# A nanobody against a STAS/SEC14 domain-containing protein

The target was a bacterial STAS/SEC14 domain-containing protein: MSQVQLNQLLNGVTQLETADLERFAEQVNFLLAQRKTPSLPQSEAELLQQINRGLPEATQCRYDELRAKIRAESITPEEHQEFLFLVDMVEQADAERLQHLIELSQLRQVSLPLLMHQLGIHPPAVNV

The starting nanobody, numbered sequentially along its chain, was: EVQLVESGGGLVQPGGSLRLSCAASGFEFSRYSLYWVRQAPGKGLEWVATILRSTGTPYYVDSVKGRFTISRDNAKKSLYLQMNSLRAEDTAVYYCARGEDGGFLFAIFNPGGLYRGQGTLVTVSS

Here is the predicted structure of the unmutated complex.
Amino acid sequence: MSQVQLNQLLNGVTQLETADLERFAEQVNFLLAQRKTPSLPQSEAELLQQINRGLPEATQCRYDELRAKIRAESITPEEHQEFLFLVDMVEQADAERLQHLIELSQLRQVSLPLLMHQLGIHPPAVNV
Amino acid sequence: EVQLVESGGGLVQPGGSLRLSCAASGFEFSRYSLYWVRQAPGKGLEWVATILRSTGTPYYVDSVKGRFTISRDNAKKSLYLQMNSLRAEDTAVYYCARGEDGGFLFAIFNPGGLYRGQGTLVTVSS
Repeated sequence: MSQVQLNQLLNGVTQLETADLERFAEQVNFLLAQRKTPSLPQSEAELLQQINRGLPEATQCRYDELRAKIRAESITPEEHQEFLFLVDMVEQADAERLQHLIELSQLRQVSLPLLMHQLGIHPPAVNV
Repeated sequence: EVQLVESGGGLVQPGGSLRLSCAASGFEFSRYSLYWVRQAPGKGLEWVATILRSTGTPYYVDSVKGRFTISRDNAKKSLYLQMNSLRAEDTAVYYCARGEDGGFLFAIFNPGGLYRGQGTLVTVSS
């Protein structure tokens, strides 16, 4: 691909709204995985896609919003029940992601910490 | 006041077993996912096991799978770790821990952000 063609694509990408940009990035990552490992077993490519899926942004934002209301002691009883449901969703998503990471580590015959480093999965900074 | 008090540590031979207990108070115990973390001499904190609040599903670091079992009793507000087939590398101070934020995946990689008790020493030596 020439530099002119790449610049044209990048110009188009900069016009996308955040949600569309996230979907575009997912499709690019999938294409890239297929190209880097054309003989990659289907299960490994599927595991990578599942590991990268994450929670919907709206769900994560609502969780963070309600968490802040708990800390500010302004949460209503209805909001508290919604928060407990969201906590369960976050835990289930983490459990599914962890399961996929474990399976991929076994396929690649590497330790789970090494795999997460290779995938760029890093913990957030500790707040004190 | 939130309290987590670990017990059950001690000296044991390689291949032996210990059962750790954690008594919790001062918070709504059933509302939280719970963790065991450990710190070997001269090393950082390492996640060992977690048990989810929503399903009770346990997860373990690879080095202890098949040897350790995490369990909880919400009525007694207690967390347990059954440790079998102990090895010298399991020597550490073991902490009962609770997450302050949701999402346990990053707690696995940053256990220092968890609220934890004072710990109980486990020494595995011949």

All structures and changes in binding were computed, and none was checked by experiment.

## 1. R31L, R53Y and G102L

The first mutant combined R31L in CDR1, R53Y in CDR2 and G102L in CDR3, and scored level with the starting nanobody, which remained the template. Exchanging two positive charges and a glycine for more hydrophobic residues left the binding position as uncertain as before.

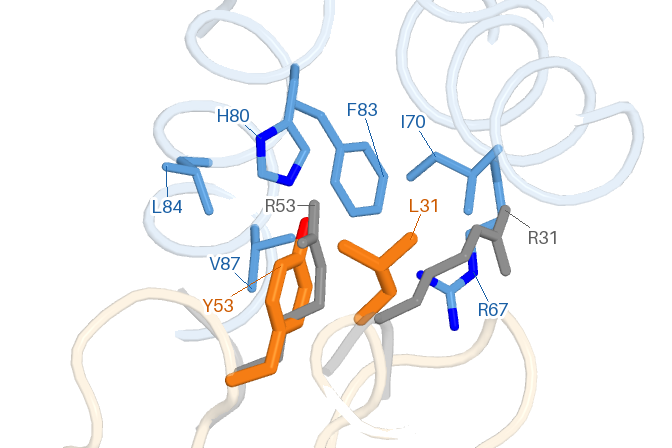
R53Y and R31L near target His80, Leu84 and Val87, with the old binder laid onto the new pose (old side chains gray, new ones orange, target residues blue). Here and below, any dashes link polar atoms that lie close in one sampled model; only those that persist from model to model count as bonds in the text.

## 2. S33N, L105M and N110Y

Predicted affinity was essentially unchanged by S33N in CDR1 with L105M and N110Y in CDR3. The added amide, flexible thioether and aromatic ring produced no reliable placement on the target, and were dropped.

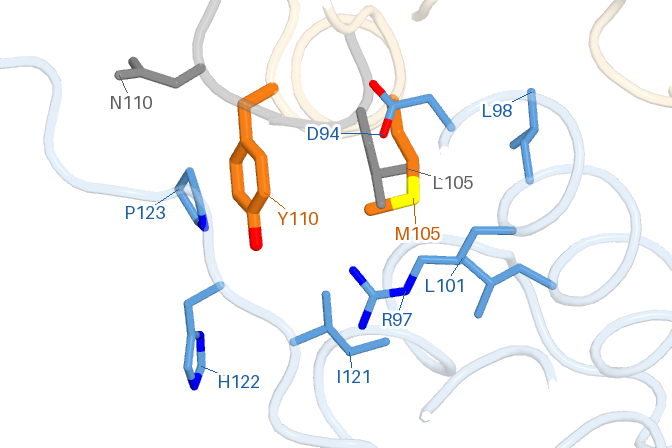
L105M and N110Y with target Asp94, Leu98 and Pro123.

## 3. R53D and F106L

Together, R53D in CDR2 and F106L in CDR3 were expected to hurt. One reversed a charge and the other removed an aromatic ring, but neither mutant nor template docked convincingly, so contacts could not explain the decline.

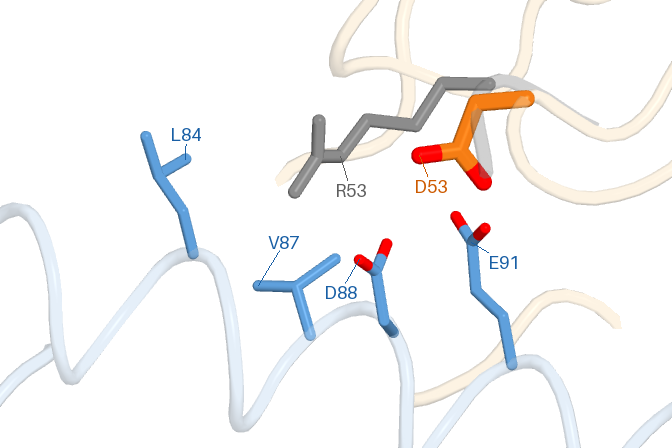
R53D with target Val87, Asp88 and Glu91.

## 4. L52I and Y59L

Two CDR2 replacements, L52I and Y59L, scored about the same as the template and were not kept. Moving a side-chain branch and trading a phenol for an aliphatic group left the binding mode unresolved.

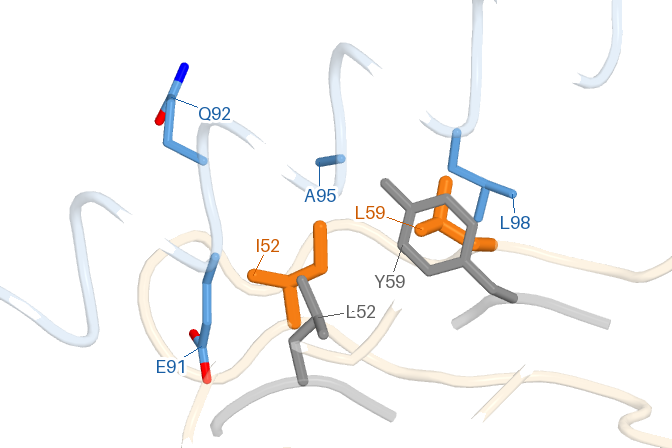
Y59L and L52I with target Glu91, Ala95 and Leu98.

## 5. S54K, F106I and N110V

A mutant carrying S54K in CDR2 and F106I and N110V in CDR3 was predicted to bind more weakly. It gained a positive charge and two β-branched residues, but offered no dependable contacts from which to infer a cause.

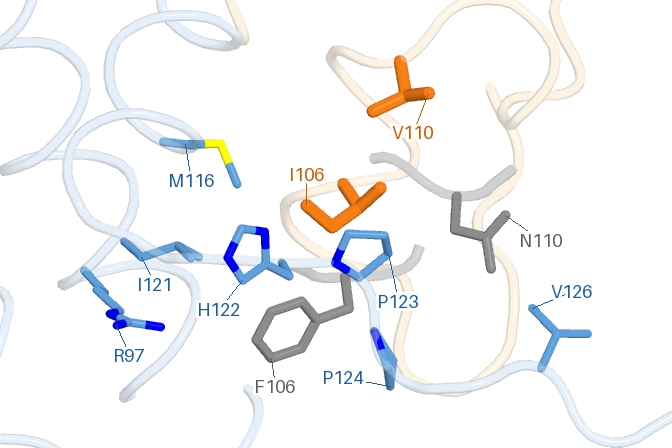
F106I and N110V with target Ile121, His122, Pro123 and Pro124.

## 6. R53F and G113R

Pairing R53F in CDR2 with G113R in CDR3 made no clear difference to predicted binding. With an arginine removed from one loop and added to another, the nanobody still lacked a credible orientation, and the template stood.

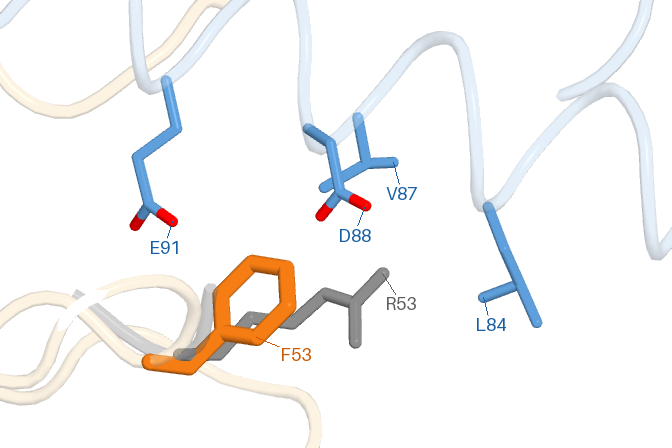
R53F with target Leu84, Val87 and Asp88.

## 7. R31E and G102H

R31E in CDR1 and G102H in CDR3 were expected to enhance affinity greatly, and this mutant became the template. A defined interface appeared for the first time. Binder Glu31 hydrogen-bonded to target His80 and lay against Leu84. Binder His102 hydrogen-bonded to target Tyr63 through both backbone and side chain, and nestled among Tyr63, Phe83 and Val87.

Histidine plausibly filled space that glycine could not, while the charge reversal may have suited a helix bearing His80. The two contributions were not separated, though leucines at these positions, alongside R53Y, had brought no gain.

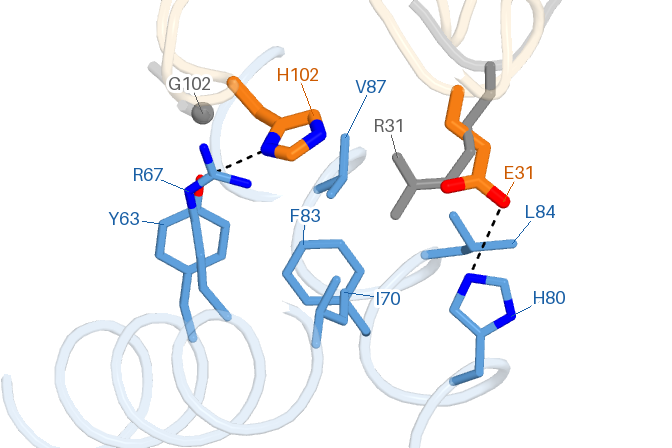
G102H and R31E with target Tyr63, His80, Phe83, Leu84 and Val87.

## 8. L52M, L105K and F106L

With L52M in CDR2 and L105K and F106L in CDR3, the mutant scored below the new template. Binder Leu105 had rested against target Asp94, Arg97, Leu98 and Leu101, whereas lysine kept only the backbone hydrogen bond to Asp94. Its charge probably suited this partly greasy surface poorly.

Binder Phe106 had covered the target loop from Ile121 to Pro124, but leucine reached only Pro124. Gains elsewhere, including closer contact between binder Met52 and target Glu91, did not compensate.

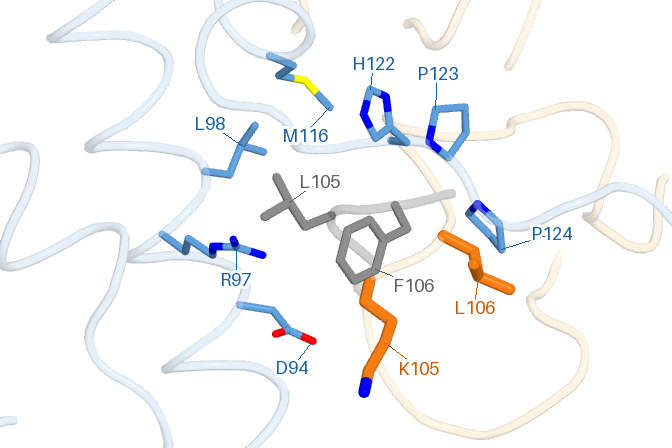
L105K and F106L with target Asp94, Arg97, Leu98 and Pro124.

## 9. E31S and L105Y

E31S in CDR1 plus L105Y in CDR3 was expected to give a much weaker binder. The nanobody could no longer be placed reliably. Serine may have been too short to reach target His80 as glutamate had, or tyrosine too bulky for leucine's place beside target Leu98 and Leu101.

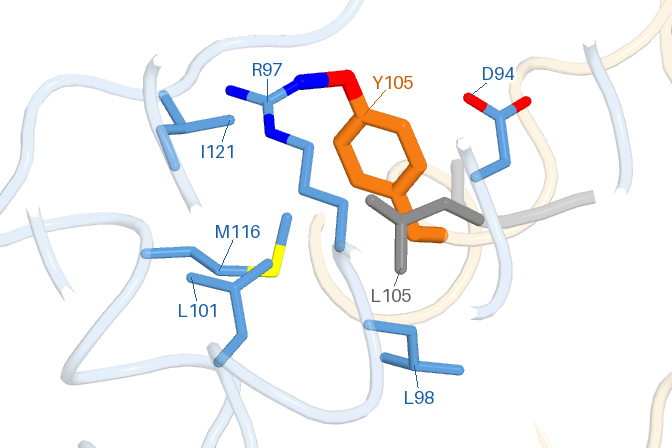
L105Y with target Asp94, Arg97, Leu98 and Leu101.

## 10. R53K and F106V

The combination of R53K in CDR2 and F106V in CDR3 was expected to reduce affinity. Lysine preserved arginine's salt bridge to target Asp88, but the backbone hydrogen bond to Glu91 disappeared. Valine touched target Pro123 and Pro124 while losing Ile121 and His122, again suggesting that this loop favored a broad ring. The side-chain hydrogen bonds of binder Glu31 and His102 were also lost.

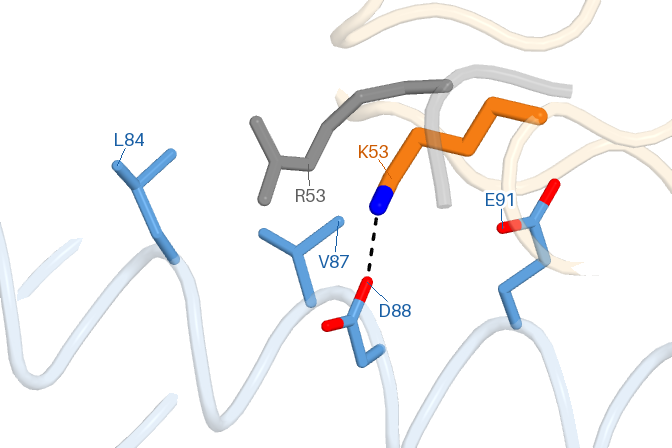
R53K with target Val87, Asp88 and Glu91.

## 11. S33Y and S54Y

Introducing S33Y in CDR1 and S54Y in CDR2 gave a mutant that scored far below the template. Both serines had hydrogen-bonded to target Glu91, and Ser54 had also touched Asp88. With tyrosines there was no convincing binding mode, perhaps because the rings crowded a close approach to the helix.

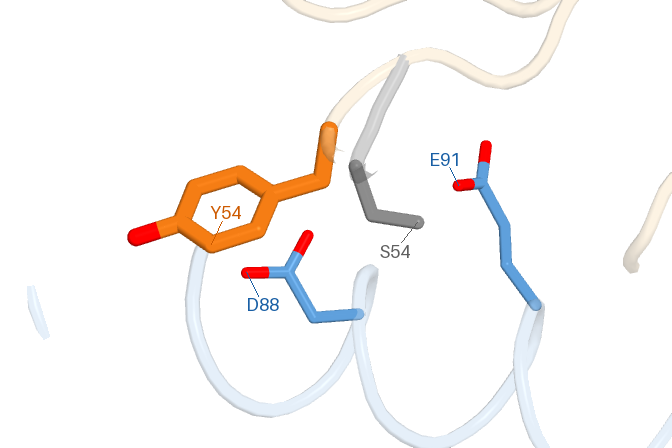
S54Y near target Asp88 and Glu91, with the mutant laid onto the template's pose.

## 12. F109D and G112E

The CDR3 replacements F109D and G112E were predicted to leave affinity about the same, and were not retained. Binder Phe109 had lain against target Leu112, Pro113 and Met116, while aspartate met Met116 and His117. Binder position 112 made no lasting contact in either form. New salt bridges from binder Asp101 to target Arg67 and Arg71 may have offset the lost packing, or the ring may have contributed little.

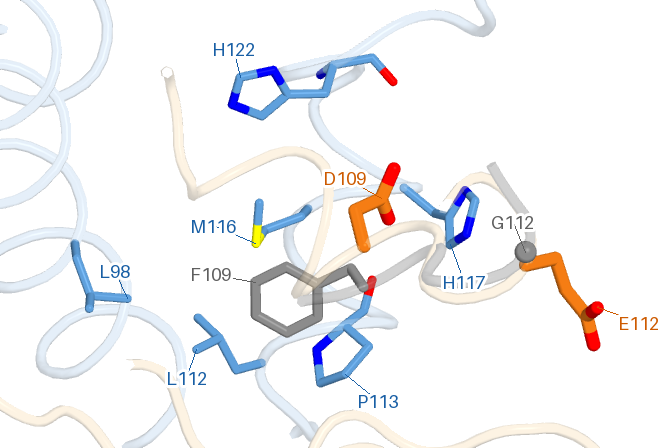
F109D and G112E with target Leu112, Pro113, Met116 and His117.

## 13. E31Q and F106N

Combining E31Q in CDR1 with F106N in CDR3 was expected to hurt. Binder Gln31 still touched target Leu84 but lost the hydrogen bond to His80, hinting that the carboxylate mattered. The small, polar Asn106 made no persistent contact where phenylalanine had spanned target Ile121 to Pro124. Either loss could have accounted for the result.

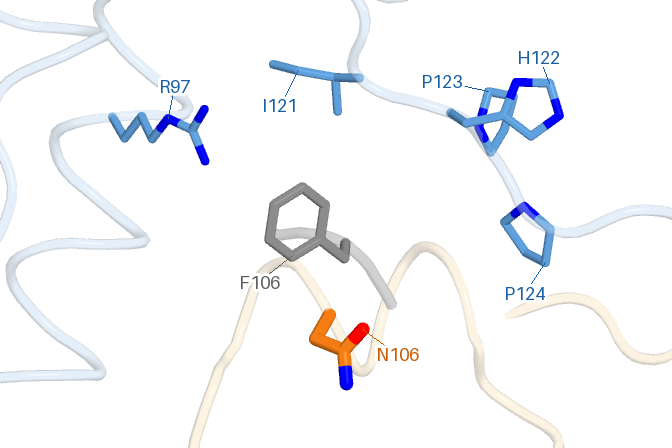
F106N with target Ile121, His122, Pro123 and Pro124.

## 14. S33A, G103S and F109G

The mutant bearing S33A in CDR1 with G103S and F109G in CDR3 was predicted to bind far more tightly, and became the template. Binder Ser103 hydrogen-bonded to target Asp94, which glycine had only grazed. Binder Ala33 gave up a hydrogen bond to target Glu91, and Gly109 merely brushed target Pro113 and Met116.

Meanwhile, binder Ile108 settled against target Leu112 and Met116, and binder Leu105 also reached Met116. Removing the ring may have let these neighbors move in, although no replacement could be credited alone.

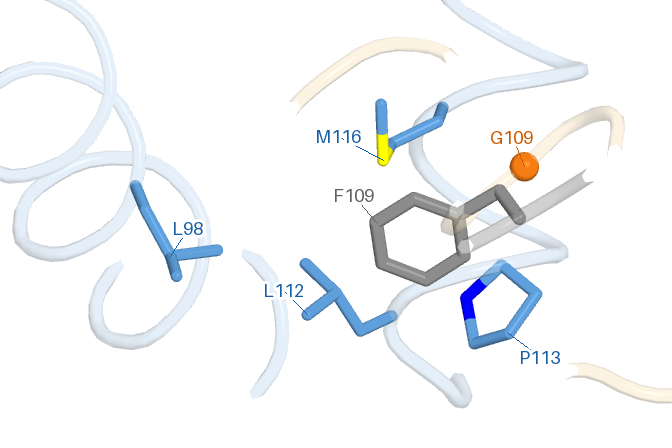
F109G with target Leu112, Pro113 and Met116.

## 15. R53Y and F104L

R53Y in CDR2 with F104L in CDR3 was expected to make a weaker binder. Binder Tyr53 hydrogen-bonded to the backbone of target Leu84 but, being neutral, could not keep the salt bridge to Asp88. Binder Leu104 retained phenylalanine's contacts with target Glu91, Asp94 and Ala95 but fell short of Leu98. Backbone hydrogen bonds from binder Glu100 and Leu105 also vanished, suggesting a less well seated CDR3.

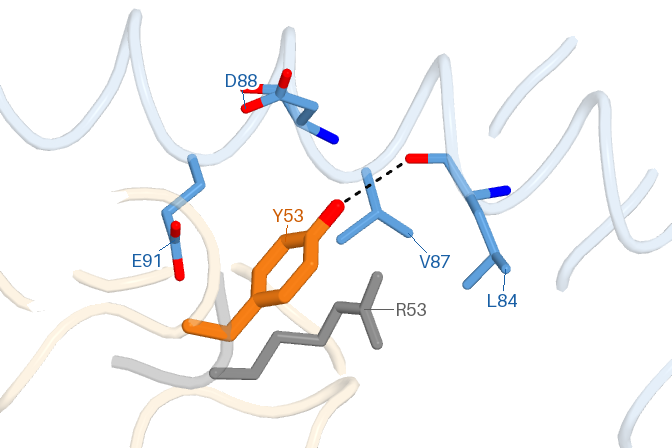
R53Y with target Leu84, Val87, Asp88 and Glu91.

## 16. E31N and I108F

E31N in CDR1 together with I108F in CDR3 was expected to reduce affinity sharply. The shorter, neutral Asn31 lost the hydrogen bond to target His80 and only skimmed Leu84 and Val87. Binder Phe108 met target Leu98, Leu112 and Met116, just as isoleucine had. The contacts thus pointed toward position 31, although a poorly fitting ring could not be excluded.

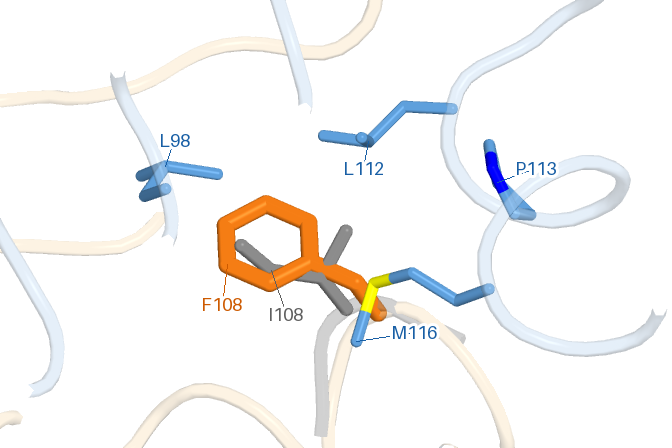
I108F with target Leu98, Leu112 and Met116.

## What the predictions favored

The best design was mutant 14, carrying R31E, S33A, G102H, G103S and F109G. It scored far above the starting nanobody, with an interface modelled at moderate confidence.

Its sequence was: EVQLVESGGGLVQPGGSLRLSCAASGFEFSEYALYWVRQAPGKGLEWVATILRSTGTPYYVDSVKGRFTISRDNAKKSLYLQMNSLRAEDTAVYYCARGEDHSFLFAIGNPGGLYRGQGTLVTVSS

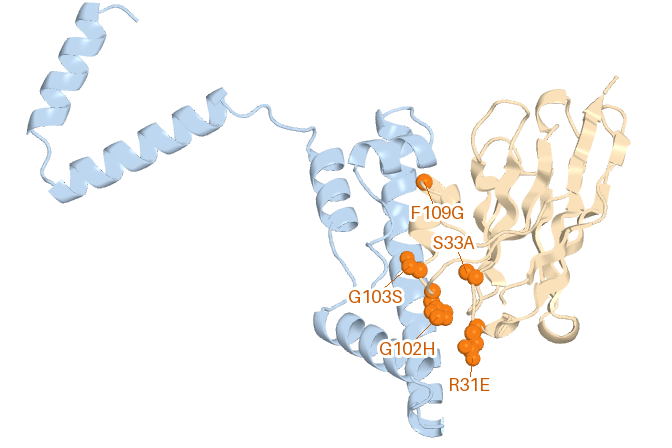
The final complex, with the target pale blue, the binder pale orange and side chains that differ from the start as orange spheres.

Because replacements always came in groups, preferences at single positions remained inferences. Along the target's helices, the predictions favored matched polar partners: glutamate at binder position 31 for His80, histidine at 102 for Tyr63, arginine at 53 for Asp88, and small hydroxyl groups at 54 and 103 for Glu91 and Asp94. Binder Glu100, never varied, formed a salt bridge with target Arg67.

Hydrophobic contact came mainly from CDR3. The favored arrangement placed binder Phe104, Leu105 and Ile108 around target Leu98, a broad aromatic ring at 106 on the Ile121 to Pro124 loop, and little bulk at 109. The predictions argued against combinations that shortened or neutralized Glu31, put large rings at 33 and 54, removed the charge at 53, shrank Phe104 or Phe106, introduced charge or bulk at 105, or enlarged Ile108.